Scientist: What surface does this minibinder cover on its target, the HNH endonuclease?

The target sequence is: MKKAVVINQSEVKRLLKYCPESGLFTWAIKPSAGVDCGNVAGTKNTQGYISILIKRKSYKAHRLAWLYMTGHIPNWVDHVNGVRDDNRWVNLRECTPQQNAINAKLRKDSSSGVKGVYWHATTKKWTAQANCKGKRVHLGRFSSIEEAIIAREKYVKDNFDLRFYREN

The starting binder is: DEALEAELAELIRQLVDEDDPDVKTEIYQKLYEAVKRHGPSDPAERSQLYYELFLRLLRRARAERAAQ

A model of the two together, with the target as the first chain:
Amino acid sequence: MKKAVVINQSEVKRLLKYCPESGLFTWAIKPSAGVDCGNVAGTKNTQGYISILIKRKSYKAHRLAWLYMTGHIPNWVDHVNGVRDDNRWVNLRECTPQQNAINAKLRKDSSSGVKGVYWHATTKKWTAQANCKGKRVHLGRFSSIEEAIIAREKYVKDNFDLRFYREN
Amino acid sequence: DEALEAELAELIRQLVDEDDPDVKTEIYQKLYEAVKRHGPSDPAERSQLYYELFLRLLRRARAERAAQ
Repeated sequence: MKKAVVINQSEVKRLLKYCPESGLFTWAIKPSAGVDCGNVAGTKNTQGYISILIKRKSYKAHRLAWLYMTGHIPNWVDHVNGVRDDNRWVNLRECTPQQNAINAKLRKDSSSGVKGVYWHATTKKWTAQANCKGKRVHLGRFSSIEEAIIAREKYVKDNFDLRFYREN
Repeated sequence: DEALEAELAELIRQLVDEDDPDVKTEIYQKLYEAVKRHGPSDPAERSQLYYELFLRLLRRARAERAAQ
């Protein structure tokens, strides 16, 4: 279970202004020396999420956005398009940790444009993989991209709730 | 759902024409509430449906405005 957000909606709205269209937070009150009211809040961390420091505690911007818009804190908030710094309101969803892992794009593989399928230059084959409960599962290497995609889709279908995993 | 799609389409047309950021935020909240009331009960399915409908309807609303 993810850690609960300890800040409430009123405090987030006091300190920050969220734009659901752009996905950006800006400071409504000067937060510290060197940062002014109206500046964009947050920095991208090594995992690709935007983090905002409030009173010596770091918060994920997408979770703050959910709190800002709805007044309550879900267990998990995820990015529908898999782009972790795209915090537009339409792109945020409530989900379980397992669903979050299923829908995440493979960040380092853009060669296929398909989640969990990437070109392996050494073997000249397409590699398929999935994450299950936080662990990477190797599904094989294939001569064609279509075979790799099919293998991944079959694994996902066989191992995950189909209602949860809509539209690869 | 045809009724849900019609409600979202109207709200998104209002969104495209709106310049006030606070009113835009209110429209986004109304869109979420409409999907919560009338969409799938599962939050993940609801959010995926909303994302897909929103993008399609937004493209349509922008195209309609540009044709004016």

Colleague: Binder helix 2 covers a largely nonpolar patch formed by target Pro20, Trp66, Met69, Thr70 and Trp89, edged by Lys17 and Glu21. Helix 3 lies over target Val80, Val90, Arg93 and Glu94. All the structures and binding changes here are computed predictions, not measurements. Each step is compared with the template, the best design so far.

Scientist: Does Gln29→Tyr, in helix 2, improve or worsen binding?

Colleague: Neither; it is predicted to be neutral. Glutamine rests against target Met69 and hydrogen-bonds to its backbone. Tyrosine keeps only the packing, which suggests the bond is dispensable.

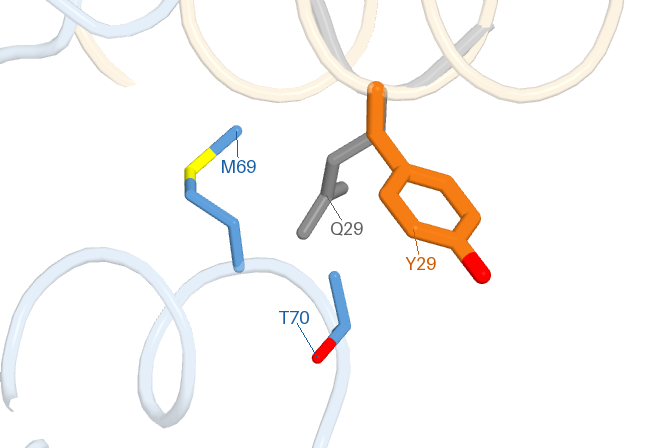
Gln29→Tyr by target Met69 and Thr70, with the old binder overlaid on the new pose, the old side chain gray, the new one orange and target residues blue. In every panel, a dashed line is a polar contact in that particular model; the text follows the consensus of the predictions, so the two can differ.

Scientist: Which way does affinity move with Pro43→Arg, in helix 3?

Colleague: Predicted affinity stays put. Arginine keeps proline's contact with target Glu94 and adds a salt bridge as the binder shifts. Exposed ion pairs often gain little over contact with water, which may apply here.

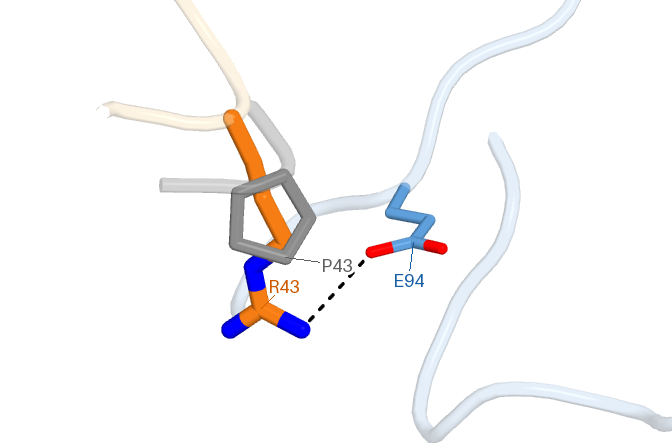
Pro43→Arg beside target Glu94.

Scientist: Is Gln29→Glu tolerated without loss of affinity?

Colleague: No, predicted affinity falls, and the binder has no reliable placement. Glutamate is close to glutamine in shape, so its charge beside target Met69 is the likely problem.

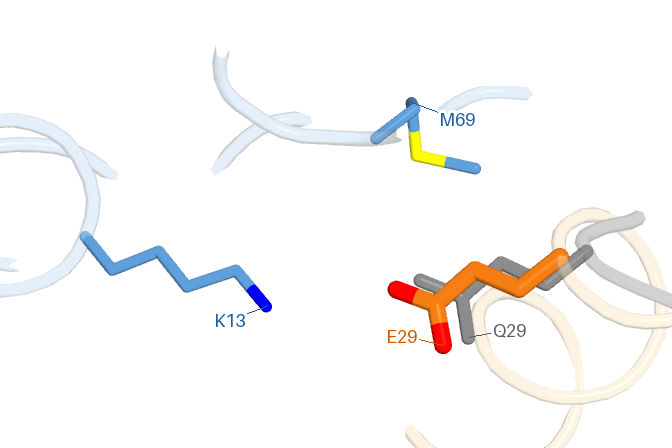
Gln29→Glu with target Lys13 and Met69.

Scientist: Does Glu45→Lys, in helix 3, retain, exceed or fall short of the template's binding?

Colleague: It retains it in the prediction. Glutamate only grazes target Arg163 and Phe164. In a shifted pose, lysine lies against target Arg166, where repulsion may cancel the added packing.

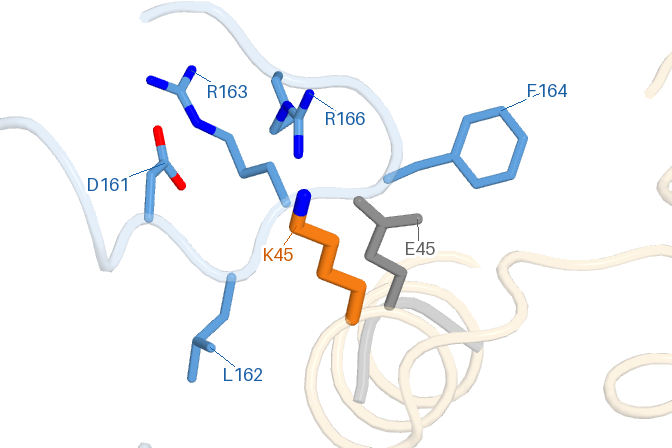
Glu45→Lys with target Arg163, Phe164 and Arg166.

Scientist: Does Tyr28→Glu, in helix 2, improve or worsen binding?

Colleague: It greatly worsens predicted binding. Tyrosine sits against target Pro20, Glu21 and Trp89, whereas the variant's pose is uncertain. Removing the ring and bringing a negative charge toward target Glu21 could both hurt.

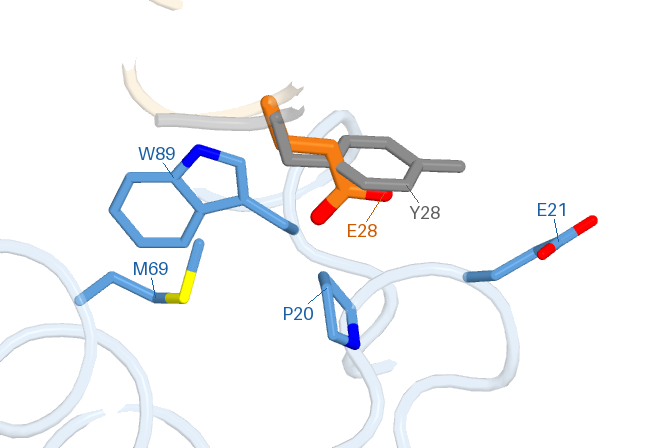
Tyr28→Glu overlaid on the earlier pose, with target Pro20, Glu21, Met69 and Trp89.

Scientist: Where does affinity go with Phe54→Val, in helix 3?

Colleague: Nowhere, as modelled. Valine still reaches target Val90, and binder Tyr28 gains a hydrogen bond to target Glu21. A smaller nonpolar group seems sufficient here.

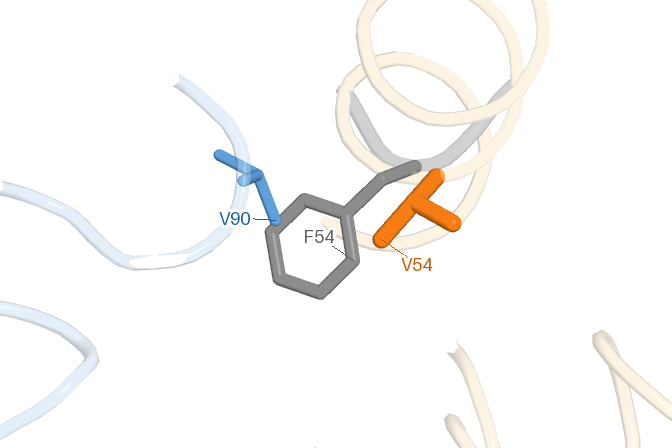
Phe54→Val by target Val90, with the old binder overlaid on the new pose.

Scientist: Can the binder take Gln29→Asp without losing affinity?

Colleague: No, the predicted loss is large, and no dependable pose emerges. Aspartate brings glutamate's charge on a shorter side chain, perhaps making it harder still to pack against target Met69.

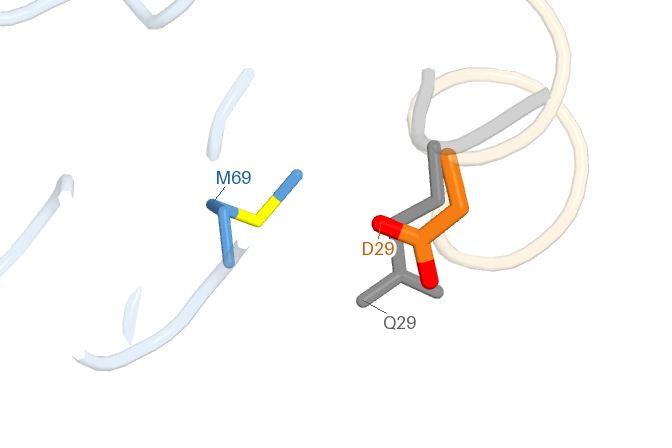
Gln29→Asp overlaid on the earlier pose, beside target Met69.

Scientist: How does Arg62→Ala, in helix 3, compare with the template?

Colleague: Its predicted binding falls short, and its placement becomes uncertain. Arginine only brushes target Glu21, so the contacts don't explain the loss.

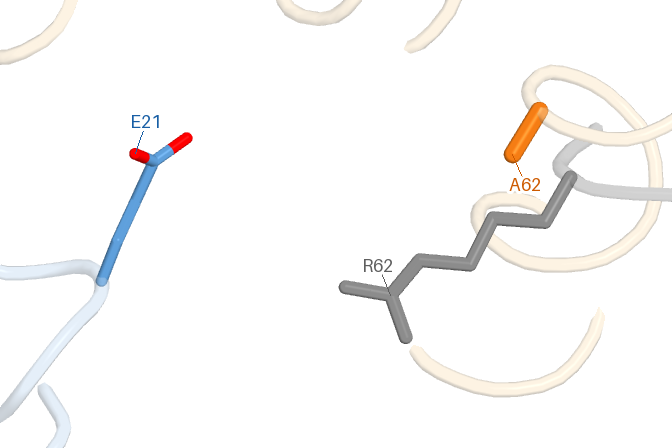
Arg62→Ala with target Glu21.

Scientist: Does Tyr51→Trp, in helix 3, help or hurt binding?

Colleague: Neither, in the prediction. Tyrosine touches target Val80, Val90 and Asn91, while tryptophan meets target Leu162 in a shifted pose. Binder Tyr28 gains a hydrogen bond to target Glu21 and binder Arg46 a salt bridge to target Glu94, but binder Arg59 nears the like charge of target Arg163. These changes may balance out.

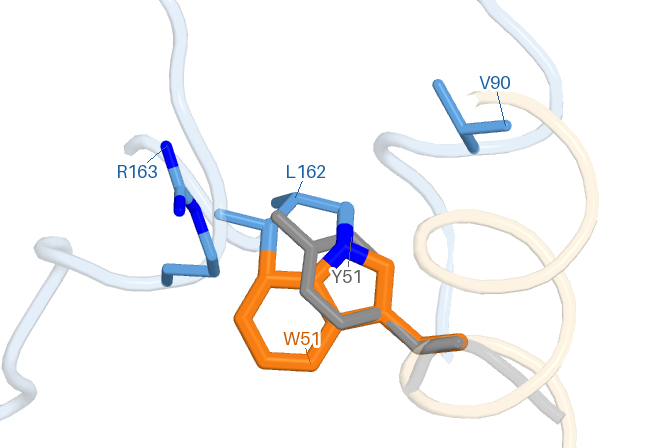
Tyr51→Trp by target Val90, Leu162 and Arg163, with the old binder overlaid on the new pose.

Scientist: Which direction does affinity take with Ala44→Val, in helix 3?

Colleague: Computed affinity holds level. The pose moves, but valine only skims target Glu94 and Gln99, as alanine does, plus Cys95. The starting design remains the template.

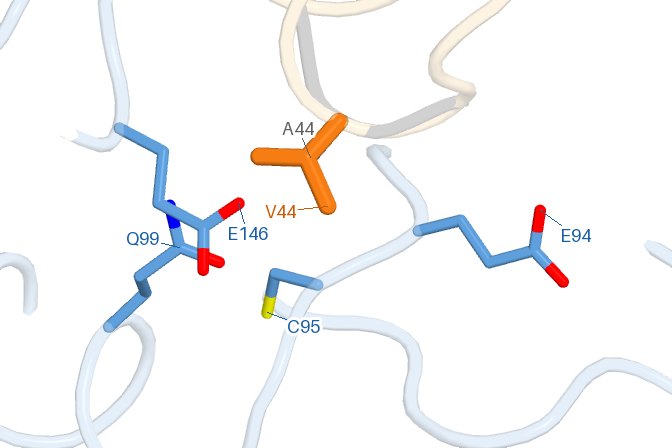
Ala44→Val by target Glu94, Cys95 and Gln99, with the old binder overlaid on the new pose.

Scientist: Is Tyr51→Arg tolerated?

Colleague: Yes, and predicted affinity even improves, so this becomes the template. Arginine keeps the contact with target Val80, gives up Val90 and Asn91, and approaches the positive target Arg93. That hardly explains a gain. The binder shifts and its Tyr28 hydrogen-bonds to target Glu21, but that bond also appears in neutral variants.

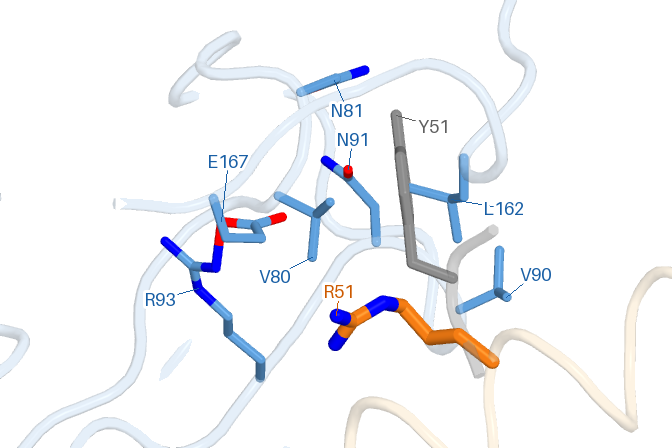
Tyr51→Arg with target Val80, Val90, Asn91 and Arg93.

Scientist: Does Leu55→Phe, in helix 3, match, exceed or fall short of this template?

Colleague: It exceeds it in predicted binding and is carried forward with Arg51. Leucine touches target Val90 and Leu162, and phenylalanine only Val90. The broad ring may fit that nonpolar surface better.

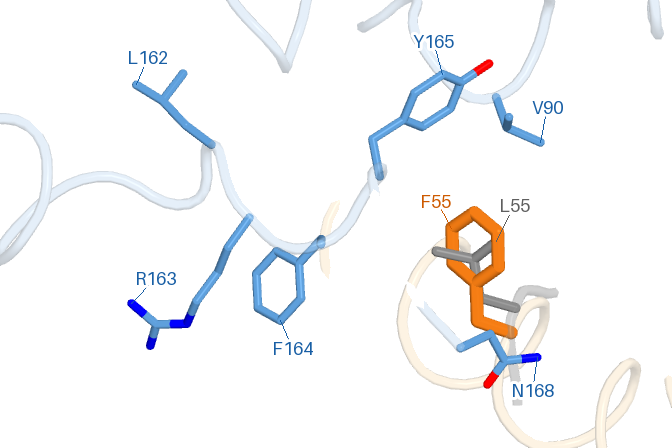
Leu55→Phe with target Val90, Leu162, Arg163 and Phe164.

Scientist: Does Arg65→Lys, near the end of helix 3, improve or worsen binding?

Colleague: It looks neutral in the prediction. The charge is conserved, and neither side chain makes lasting contact with the target.

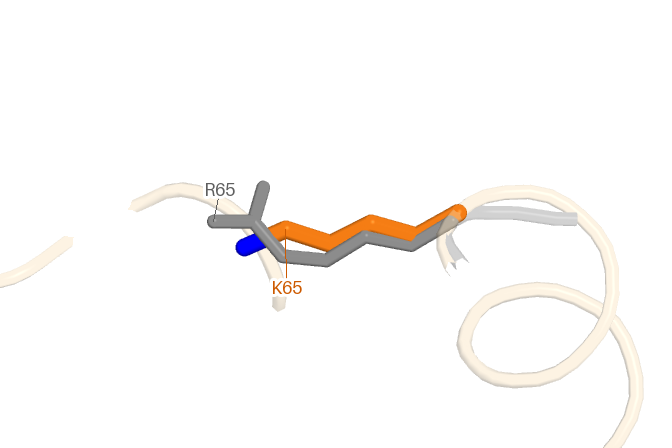
Arg65→Lys, with the old binder overlaid on the new pose and no target residue near enough to draw.

Scientist: Which way does affinity move with Phe55→Met?

Colleague: Downward, as modelled, so Phe55 stays. Methionine leaves target Val90 for Leu162 and Arg163. In the shifted pose, binder Gln29 hydrogen-bonds to the backbone of target Tyr68 and binder Lys36 to target His72, while binder Arg59 approaches target Arg163. The lost ring packing and that repulsion may outweigh the new bonds.

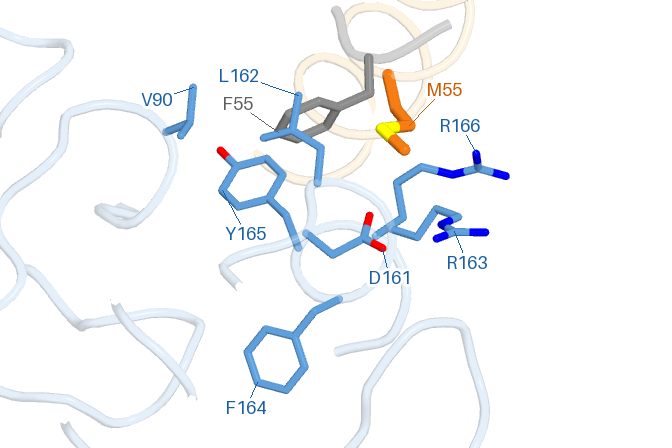
Phe55→Met with target Val90, Leu162 and Arg163.

Scientist: Is Glu52→Pro, in helix 3, tolerated?

Colleague: Yes, with predicted affinity about unchanged. Glutamate has no consistent partner. As the pose shifts, proline meets target Ile149, and binder Arg51 hydrogen-bonds to the backbone of target Val90. Proline's tendency to strain helices may offset those gains, and the template keeps Glu52.

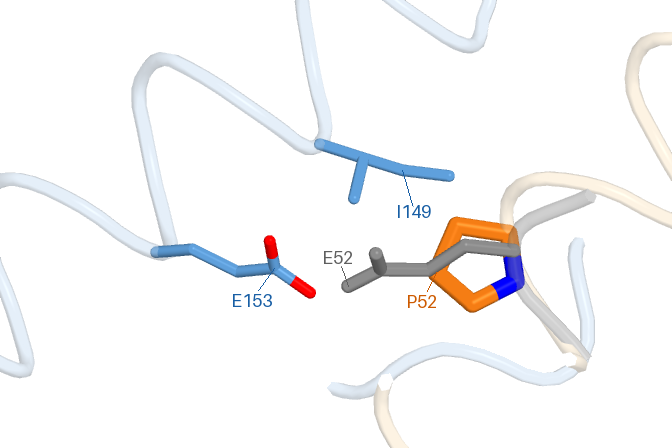
Glu52→Pro by target Ile149 and Glu153, with the old binder overlaid on the new pose.

Scientist: Does Tyr28→Phe retain, exceed or fall short of the template's binding?

Colleague: It is expected to retain it. The ring still lies against target Pro20, Glu21 and Trp89, without the hydrogen bond to Glu21. As the binder moves, its Gln29 bonds to the backbone of target Met69 and its Phe55 reaches target Leu162 and Arg163. Binder Lys24 stops packing against target Glu21, and binder Arg51 leaves target Arg93. The ring seems to matter more than the hydroxyl, though the template keeps tyrosine.

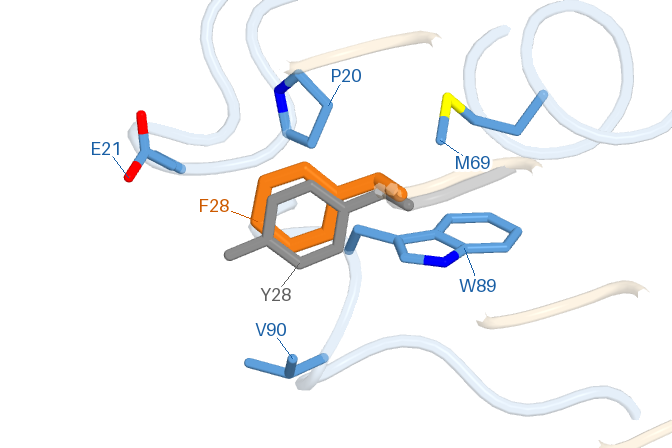
Tyr28→Phe with target Pro20, Glu21 and Trp89.

Scientist: Does Tyr32→His, in helix 2, improve or worsen binding?

Colleague: It improves predicted binding and joins the template. Both rings contact target Trp66, Thr70 and Trp89, but the smaller one may let the binder settle differently. In the new pose, binder Gln29 and Arg62 hydrogen-bond to the backbones of target Met69 and Phe164, respectively. Binder Phe55 reaches target Asp161, while binder Arg46 loses a salt bridge to target Glu94.

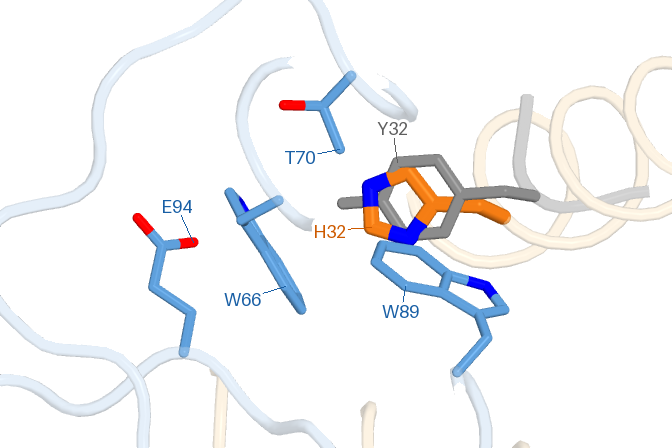
Tyr32→His with target Trp66, Thr70 and Trp89.

Scientist: Where does affinity go with Gln29→Arg?

Colleague: Sharply downward in the prediction. Arginine loses the backbone hydrogen bond and scarcely meets target Met69. Since tyrosine is tolerated without that bond and both acids fare poorly, this spot seems to need uncharged packing.

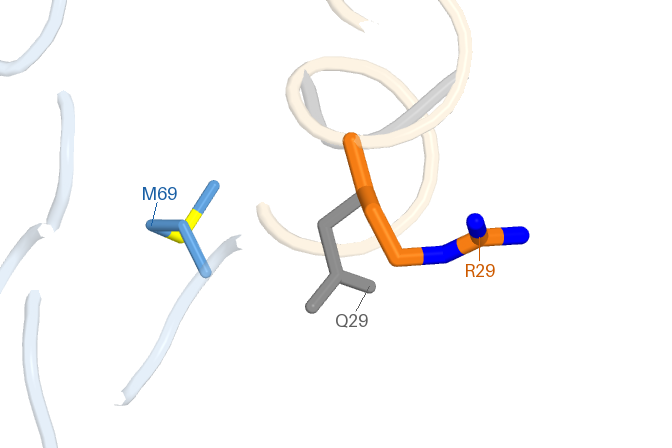
Gln29→Arg by target Met69, with the old binder overlaid on the new pose.

Scientist: Which design is best overall?

Colleague: Tyr32→His/Tyr51→Arg/Leu55→Phe, which is predicted to bind far better than the start and has a confidently modelled interface.

Its sequence is: DEALEAELAELIRQLVDEDDPDVKTEIYQKLHEAVKRHGPSDPAERSQLYRELFFRLLRRARAERAAQ

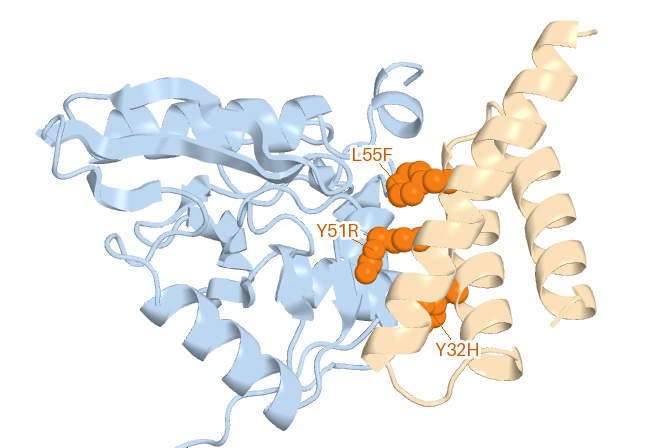
The final complex, with the target pale blue, the binder pale orange and the Tyr32→His/Tyr51→Arg/Leu55→Phe side chains as orange spheres.

Scientist: So what does this target want from a binder?

Colleague: On helix 2, the predictions favor an aromatic ring at position 28 against target Pro20 and Trp89, an uncharged side chain at 29 against target Met69, and histidine over tyrosine at 32. Binder Asp22 and Lys24 form salt bridges with target Lys17 and Glu21, and binder Thr25 touches target Pro20 and Met69, though no substitution tests those three.

On helix 3, they favor arginine at 51 beside target Val80, for unclear reasons, with a nonpolar group at 54 and phenylalanine at 55 over target Val90. They also favor keeping binder Arg62, which joins binder Phe54 and Leu58 around target Phe164. The substitutions at 43, 44, 45, 52 and 65 make little predicted difference. The predictions argue against a charge of either sign at 29, glutamate at 28, methionine at 55 and alanine at 62.